Scientist: The site on this NUDIX hydrolase domain-like protein from Mucorales combines greasy strands with charged side chains and a partly polar loop. How does a nanobody cover the hydrocarbon while satisfying the polar groups?

The target is: EYGLTAREGRANNTVDENGIRQVAGCLPIDPINHRFLLITSTSDKNVWVIPKGGWEQDETVRQAAMRETWEEAGVKGPLTRHIGTFVEKAREGGIRAHHWIYEMEIREVAQRFPEEHKRERRW

The starting nanobody is: DVQLVESGGGLVQPGGSLRLSCAASGRISSDDTFGWFRQAPGKEREFVVAIMPLNISLDAVSLEGRFTISRDNAKNTVYLQINSLRPEDTAVYYCASDKGALFRISTRESAYDYWGQGTLVTVSS

Predicted complex (target, then binder):
Amino acid sequence: EYGLTAREGRANNTVDENGIRQVAGCLPIDPINHRFLLITSTSDKNVWVIPKGGWEQDETVRQAAMRETWEEAGVKGPLTRHIGTFVEKAREGGIRAHHWIYEMEIREVAQRFPEEHKRERRW
Amino acid sequence: DVQLVESGGGLVQPGGSLRLSCAASGRISSDDTFGWFRQAPGKEREFVVAIMPLNISLDAVSLEGRFTISRDNAKNTVYLQINSLRPEDTAVYYCASDKGALFRISTRESAYDYWGQGTLVTVSS
């Protein structure tokens, strides 16, 4: 059964004209110490990633990037630029997803956040 | 296929610095993750540092920031700068790539598809 959150249901995810899943995320930057924030993957704590997830149909891509960053990494701040759109390829060929990646200037680092029990954070 | 060849190893004094190079013979992509691992005599290979797209890097915390990775895509080369060398840094250093690893760095050697043959760094005591 789907939970009550839109992030767990692919029915609400944005796809492009070719059916390719759209993912939004952020590279969160500490502007004072010039460093990046990474989080662990939920599937493997030895894997470090930037916060990102599915772009839902009821939000803009920028809203999705900020929401996923808050949910997964517990940080907030303005998006300072669109770094780019990156292609995730399948091993057998073809395209699995497009990743819309934004730069976020961190203004707030929360102690409590939605996925705090699933994620470790590291600079 | 990508072939990786490390160079720059040798005998160094404690407190010294060394820069290792990892030349790729195939096309490398800005979308690939590259890592450095090392294996001391009688020990398992361990993670040192890796770099993923946008030049984002992650090092092993136990190494206290003494190891810095960089890359030059125009030269198909990845570098490891080792500072403040200690006798316990004596090891064979391996370059590895996780091809197509979009925005992820794994500290497990099993995640890396291609490996070099290694270059020996010896730090005299």

Colleague: Every structure here, and every gain, loss or tie, is a computed estimate rather than a measurement. Numbering is sequential along each chain. Initially, the binder's CDR2 loop covers target Leu27, Leu38, Trp48, Ile83 and Arg122, while CDR3 reaches Phe86, Ile101 and the loop from Asp44 to Ile50. Each trial mutates the best nanobody so far, the parent sequence.

Scientist: What do P53R, I56V and L58F do in CDR2?

Colleague: The nanobody is predicted to bind better, so all three stay. Arg53 lies against target Phe86, where proline had no steady contact, while binder Leu102 leaves that ring. Val56 keeps target Leu27 and trades Leu38 for Phe36. Phe58 meets target Leu38, Trp48 and Arg122 as leucine did, perhaps offering them a broader face. No single mutation can take the credit.

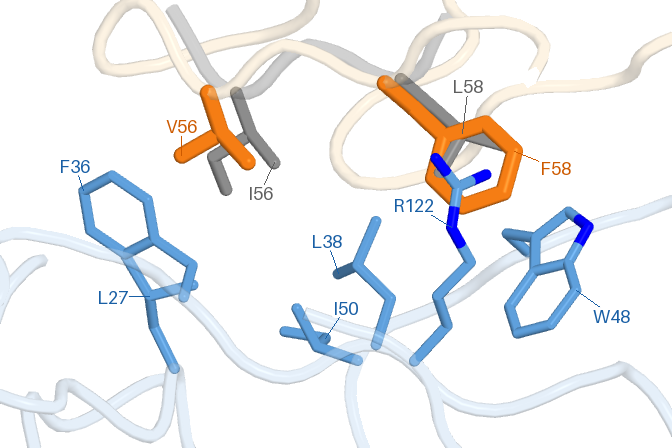
L58F and I56V near target Leu27, Phe36, Leu38, Trp48 and Arg122, with old side chains gray, new ones orange and target residues blue. Here and below, any dashes link polar atoms that lie close in one sampled model; some don't hold up in repeat predictions, and the text doesn't count them.

Scientist: And N55G in CDR2, with G100D and F103L in CDR3?

Colleague: This variant is also predicted to bind better and becomes the parent sequence. Position 55 still has no steady contact, and Asp100 newly grazes target Lys89. Leu103 keeps target Ile101 but gives up Ile50 and Phe86. Meanwhile, binder Val56 and Leu102 regain target Leu38 and Phe86, respectively, so the smaller residues may let their neighbors settle.

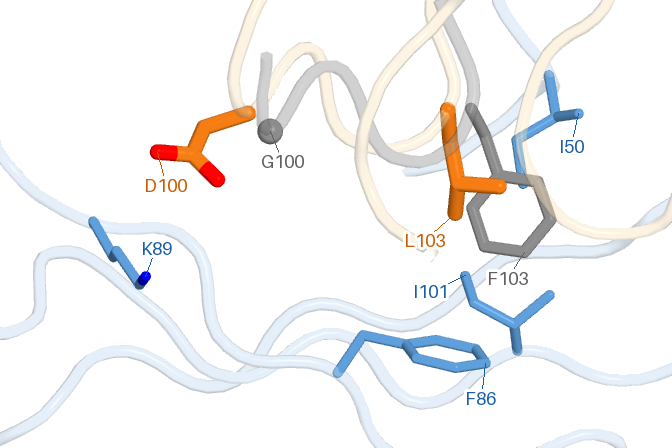
F103L and G100D with target Ile50, Phe86, Lys89 and Ile101.

Scientist: What about R53K, F58L and S106F?

Colleague: Predicted binding is far worse, and the parent sequence stays. No reliable pose emerges, so the cause is unclear. The mutations alter the side chains on target Phe86 and Trp48, and add bulk where Ser106 only skimmed target Asn46 and Val47.

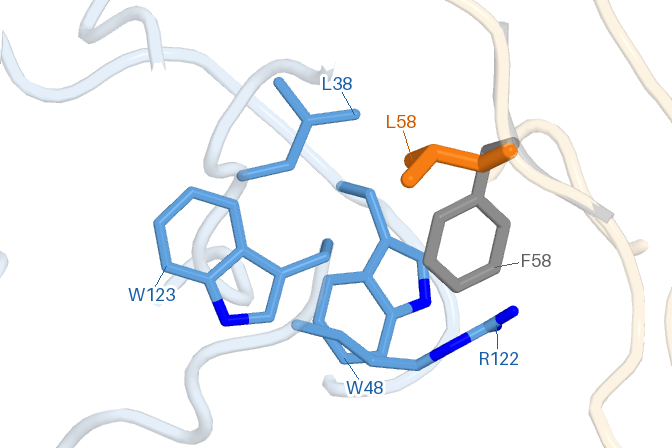
F58L laid onto the earlier pose, beside target Leu38, Trp48 and Arg122.

Scientist: How does D31T in CDR1 fare?

Colleague: It is predicted to bind worse and is dropped. Asp31 brushes target Val87, whereas threonine makes no steady contact. That small difference hardly explains the result.

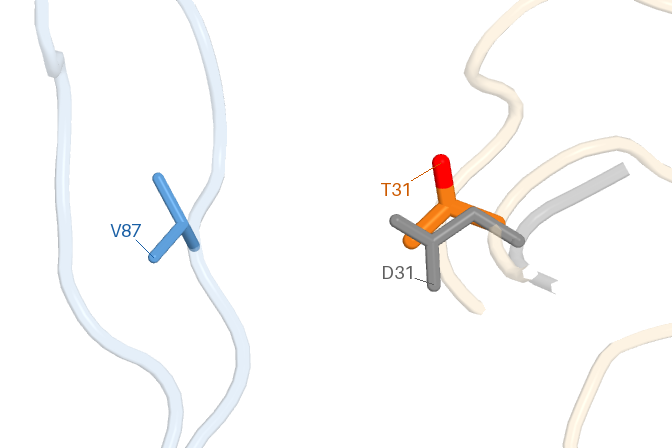
D31T beside target Val87.

Scientist: Suppose we combine G55V, R104I and R108Q.

Colleague: The prediction is worse binding, so none is kept. Val55 gains only a light touch on target Phe36, and Ile104 skims target Val47, which arginine rested against. Neutral Gln108 stays on target Asn46 but loses the salt bridge to Asp44. Binder Thr107 also loses a hydrogen bond to Asn46, so a looser hold on this loop may contribute.

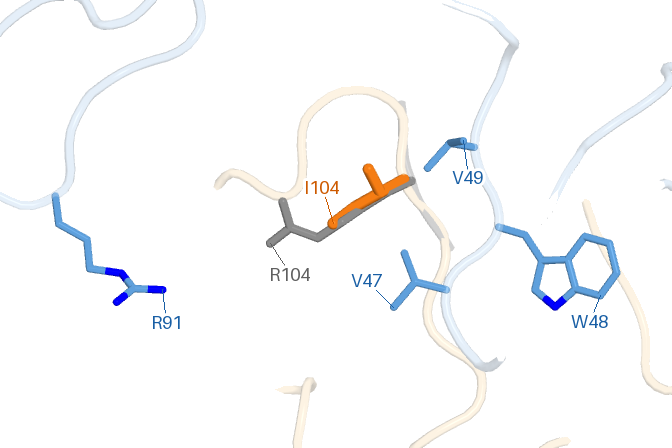
R104I with target Val47, Trp48, Val49 and Arg91.

Scientist: What happens with D98R in CDR3?

Colleague: That charge reversal is predicted to bind worse and is set aside. Neither residue steadily touches the target, but binder Leu102 slips off target Phe86, suggesting an indirect effect on CDR3's shape.

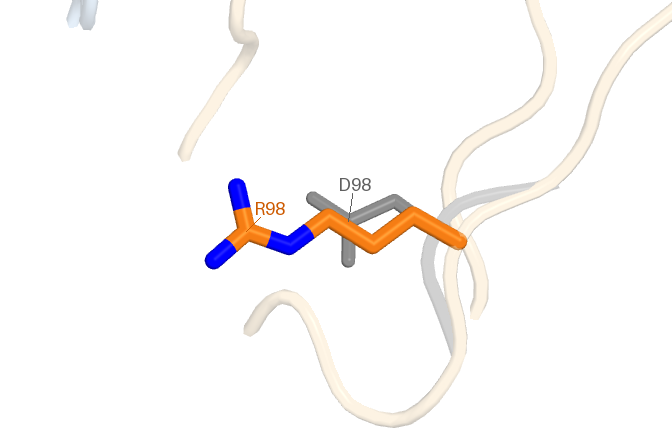
D98R, with no target residue close enough to be drawn.

Scientist: And F58Y, R104T and R108I together?

Colleague: They give far worse predicted binding and are discarded. The nanobody sits in a different pose: Tyr58 now meets target Glu88 and His99, Thr104 meets Ile50 and Lys52, and Ile108 meets Leu27. All three positions have left their former partners, so their effects cannot be separated.

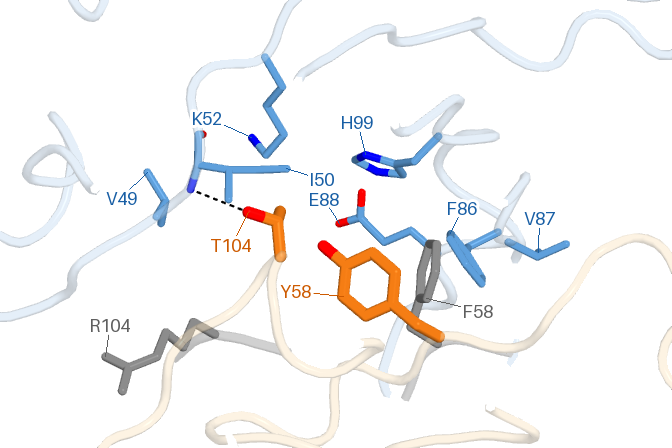
F58Y and R104T, with the old binder laid onto the new pose, near target Ile50, Lys52, Glu88 and His99.

Scientist: What comes of F58V, D100G and R108S?

Colleague: This version is predicted to bind worse, leaving the parent sequence unchanged. Val58 keeps target Trp48 but loses Leu38 and Arg122, and binder Val61 leaves Arg122 too. Gly100 no longer grazes target Lys89, and Ser108 cannot form the salt bridge to Asp44. These shorter residues probably lack the reach.

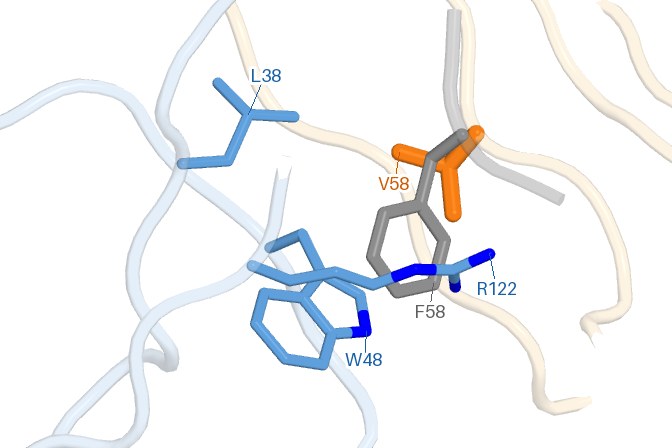
F58V with target Leu38, Trp48 and Arg122.

Scientist: How about L54I in CDR2?

Colleague: It is predicted to bind about equally well and is not adopted. The side chain moves from target Ile83 to Phe86, and binder Met52 contacts target Leu38. One greasy contact apparently substitutes for another.

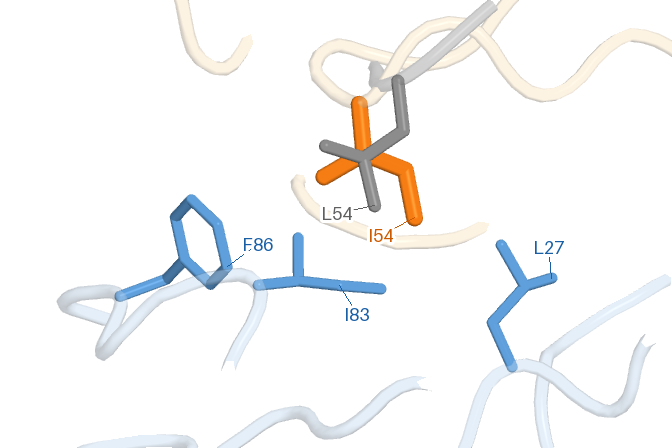
L54I among target Leu27, Ile83 and Phe86.

Scientist: And S57P, in the same loop?

Colleague: With proline, the nanobody is predicted to bind better, and this becomes the parent sequence. Serine only brushed target Leu38, whereas Pro57 rests against Phe36, and binder Met52 contacts target Leu38. Proline's hydrocarbon ring suits an aromatic face, and its restricted backbone may steady CDR2.

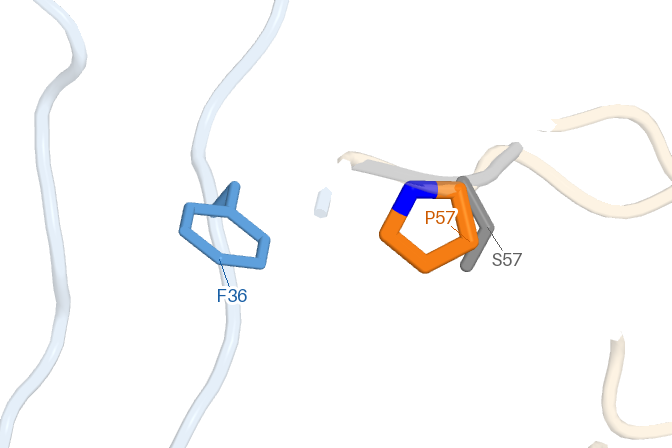
S57P beside target Phe36.

Scientist: What do D59E, L102Y and R104G do?

Colleague: The variant is predicted to bind far worse and is dropped. Glu59 keeps the backbone hydrogen bond with target Arg122 but loses the salt bridge, so equal charge need not mean equal fit. Tyr102 keeps target Glu88 and His99 while trading Phe86 for Val87. Gly104 has no side chain to lay on target Val47. Any of these could contribute.

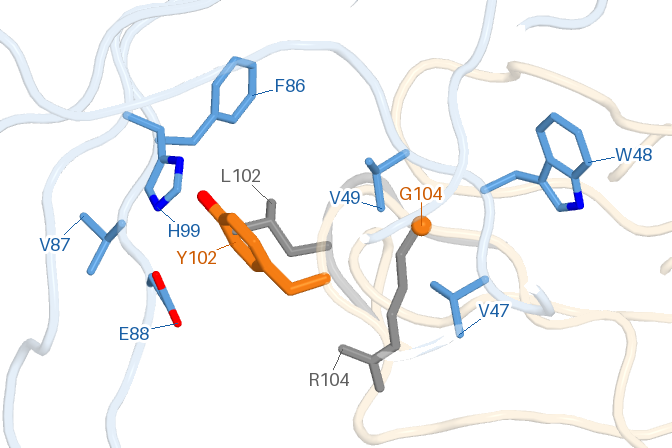
L102Y and R104G near target Val47, Phe86, Val87, Glu88 and His99.

Scientist: Now take F58Y, L102R and S106N.

Colleague: Far worse binding is predicted, so none carries forward. Tyr58 keeps phenylalanine's partners and adds a hydrogen bond to target Trp48, while Asn106 settles against Val47. However, Arg102 abandons target Phe86 and His99 and only skims Val87 to Lys89. A charge replacing that greasy contact is a plausible cause, though it is not isolated.

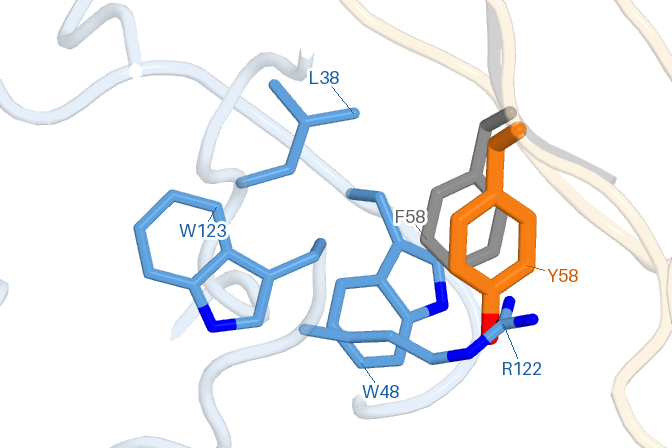
F58Y with target Leu38, Trp48, Arg122 and Trp123.

Scientist: What about F58G, D59W and T107I?

Colleague: These too are predicted to bind far worse and are discarded. Gly58 loses all steady contact, and Trp59 leaves target Arg122 for Phe36. Ile107 keeps the backbone-to-backbone hydrogen bond with target Asn46 but lacks threonine's hydroxyl for the others. The added hydrocarbon seems a poor exchange for the lost ring and polar pairings.

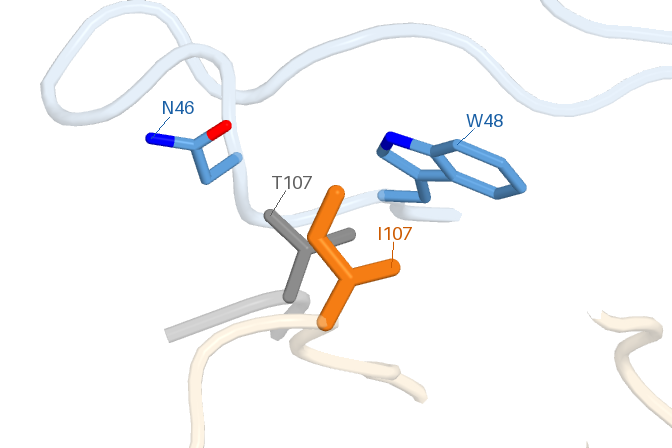
T107I beside target Asn46 and Trp48.

Scientist: And L54Y alone?

Colleague: It is predicted to bind worse, so leucine stays. Tyrosine keeps target Ile83 and adds Phe86, so lost contact does not explain it. Its bulk or hydroxyl may suit this greasy spot less well than leucine or isoleucine does.

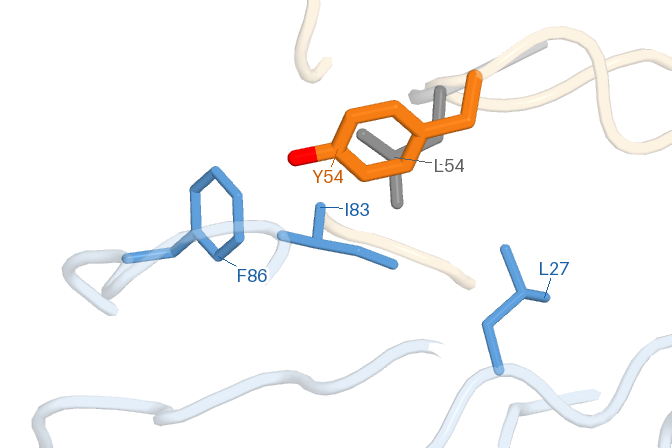
L54Y among target Leu27, Ile83 and Phe86.

Scientist: How do F58Y, L103D and R108L fare?

Colleague: The combination is predicted to bind far worse and is not kept. Tyr58 adds hydrogen bonds to target Trp48 and Arg122. Asp103 leaves target Ile101 for Ile50 and a salt bridge with Lys52, while Leu108 loses the bridge to Asp44. The new polar bonds may not repay the cost of stripping water from a carboxylate beside hydrocarbon.

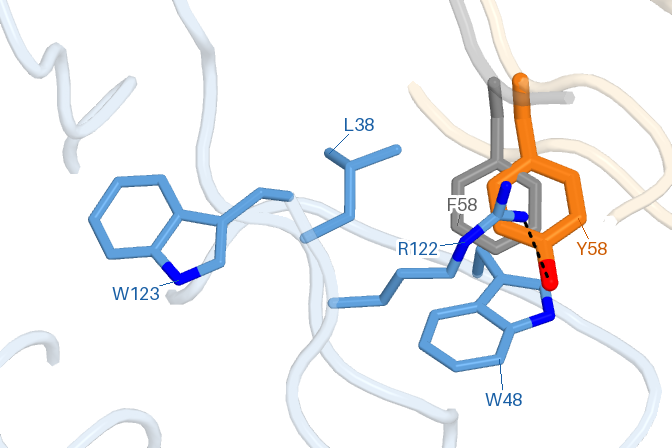
F58Y near target Leu38, Trp48, Arg122 and Trp123.

Scientist: What happens with G55L, F58S and I105W?

Colleague: Predicted binding is far worse, and all are dropped. There is no trustworthy pose to read. Ser58 removes the ring from target Trp48, Leu55 replaces a flexible glycine, and Trp105 adds bulk where the binder's backbone pairs with Trp48, but any blame is conjecture.

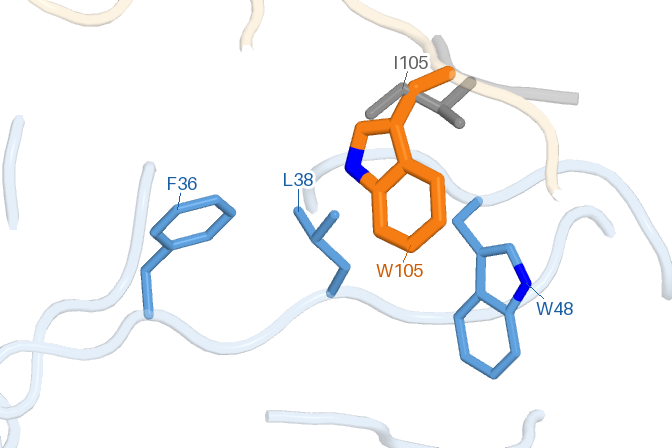
I105W with target Phe36, Leu38 and Trp48.

Scientist: And P57N, S106E and R108I?

Colleague: This nanobody is predicted to bind far worse, so the parent sequence stands. Asn57 only brushes target Phe36, where proline rested. Glu106 lies on target Val47 but brings negative charge near Asp44, just as Ile108 removes the salt bridge there. Attraction probably gives way to repulsion.

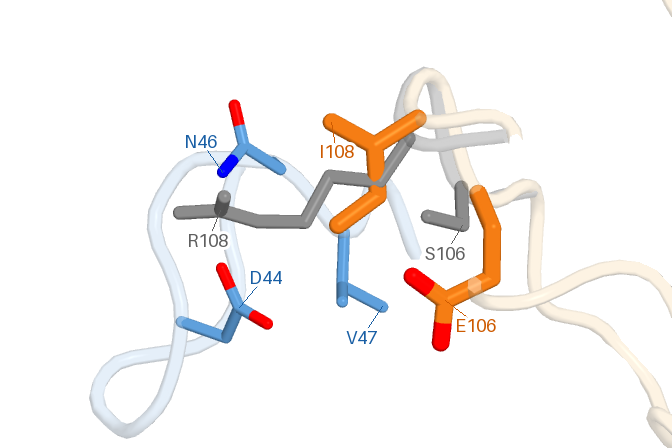
S106E and R108I with target Asp44, Asn46 and Val47.

Scientist: Which design is best overall?

Colleague: The one carrying P53R, N55G, I56V, S57P, L58F, G100D and F103L. It is predicted to bind far better than the start, with a confidently modelled interface.

Its sequence is: DVQLVESGGGLVQPGGSLRLSCAASGRISSDDTFGWFRQAPGKEREFVVAIMRLGVPFDAVSLEGRFTISRDNAKNTVYLQINSLRPEDTAVYYCASDKDALLRISTRESAYDYWGQGTLVTVSS

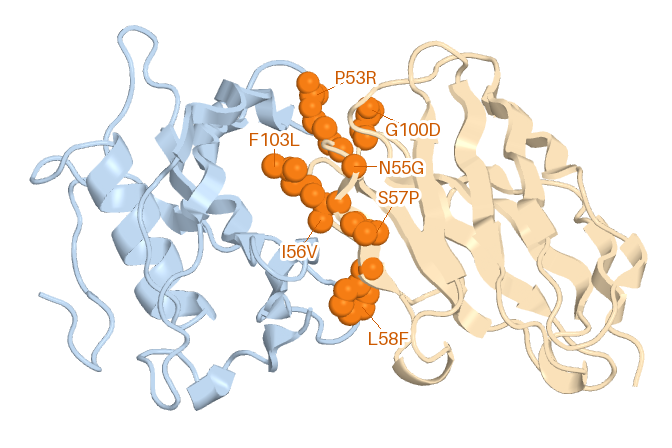
The whole final complex, target pale blue and binder pale orange, with side chains that differ from the start as orange spheres.

Scientist: So what does this target want from a binder?

Colleague: The predictions favor compact hydrophobic residues on its strands: binder Leu54 on target Ile83, Val56 and Pro57 at Phe36, Leu102 on Phe86 and His99, and Leu103 on Ile101. Binder Arg53 also lies on target Phe86, and Phe58 spans Leu38, Trp48 and Arg122.

They favor matched polar partners too: binder Asp59 with target Arg122, Arg108 with Asp44, Thr107's hydroxyl with Asn46, and Ile105's backbone with Trp48.

They argue against tyrosine at binder position 54, threonine at 31 and arginine at 98. More tentatively, since these mutations come in groups, avoid shrinking Phe58, putting charges at 102 or 103, removing Arg108, or placing an acid near target Asp44.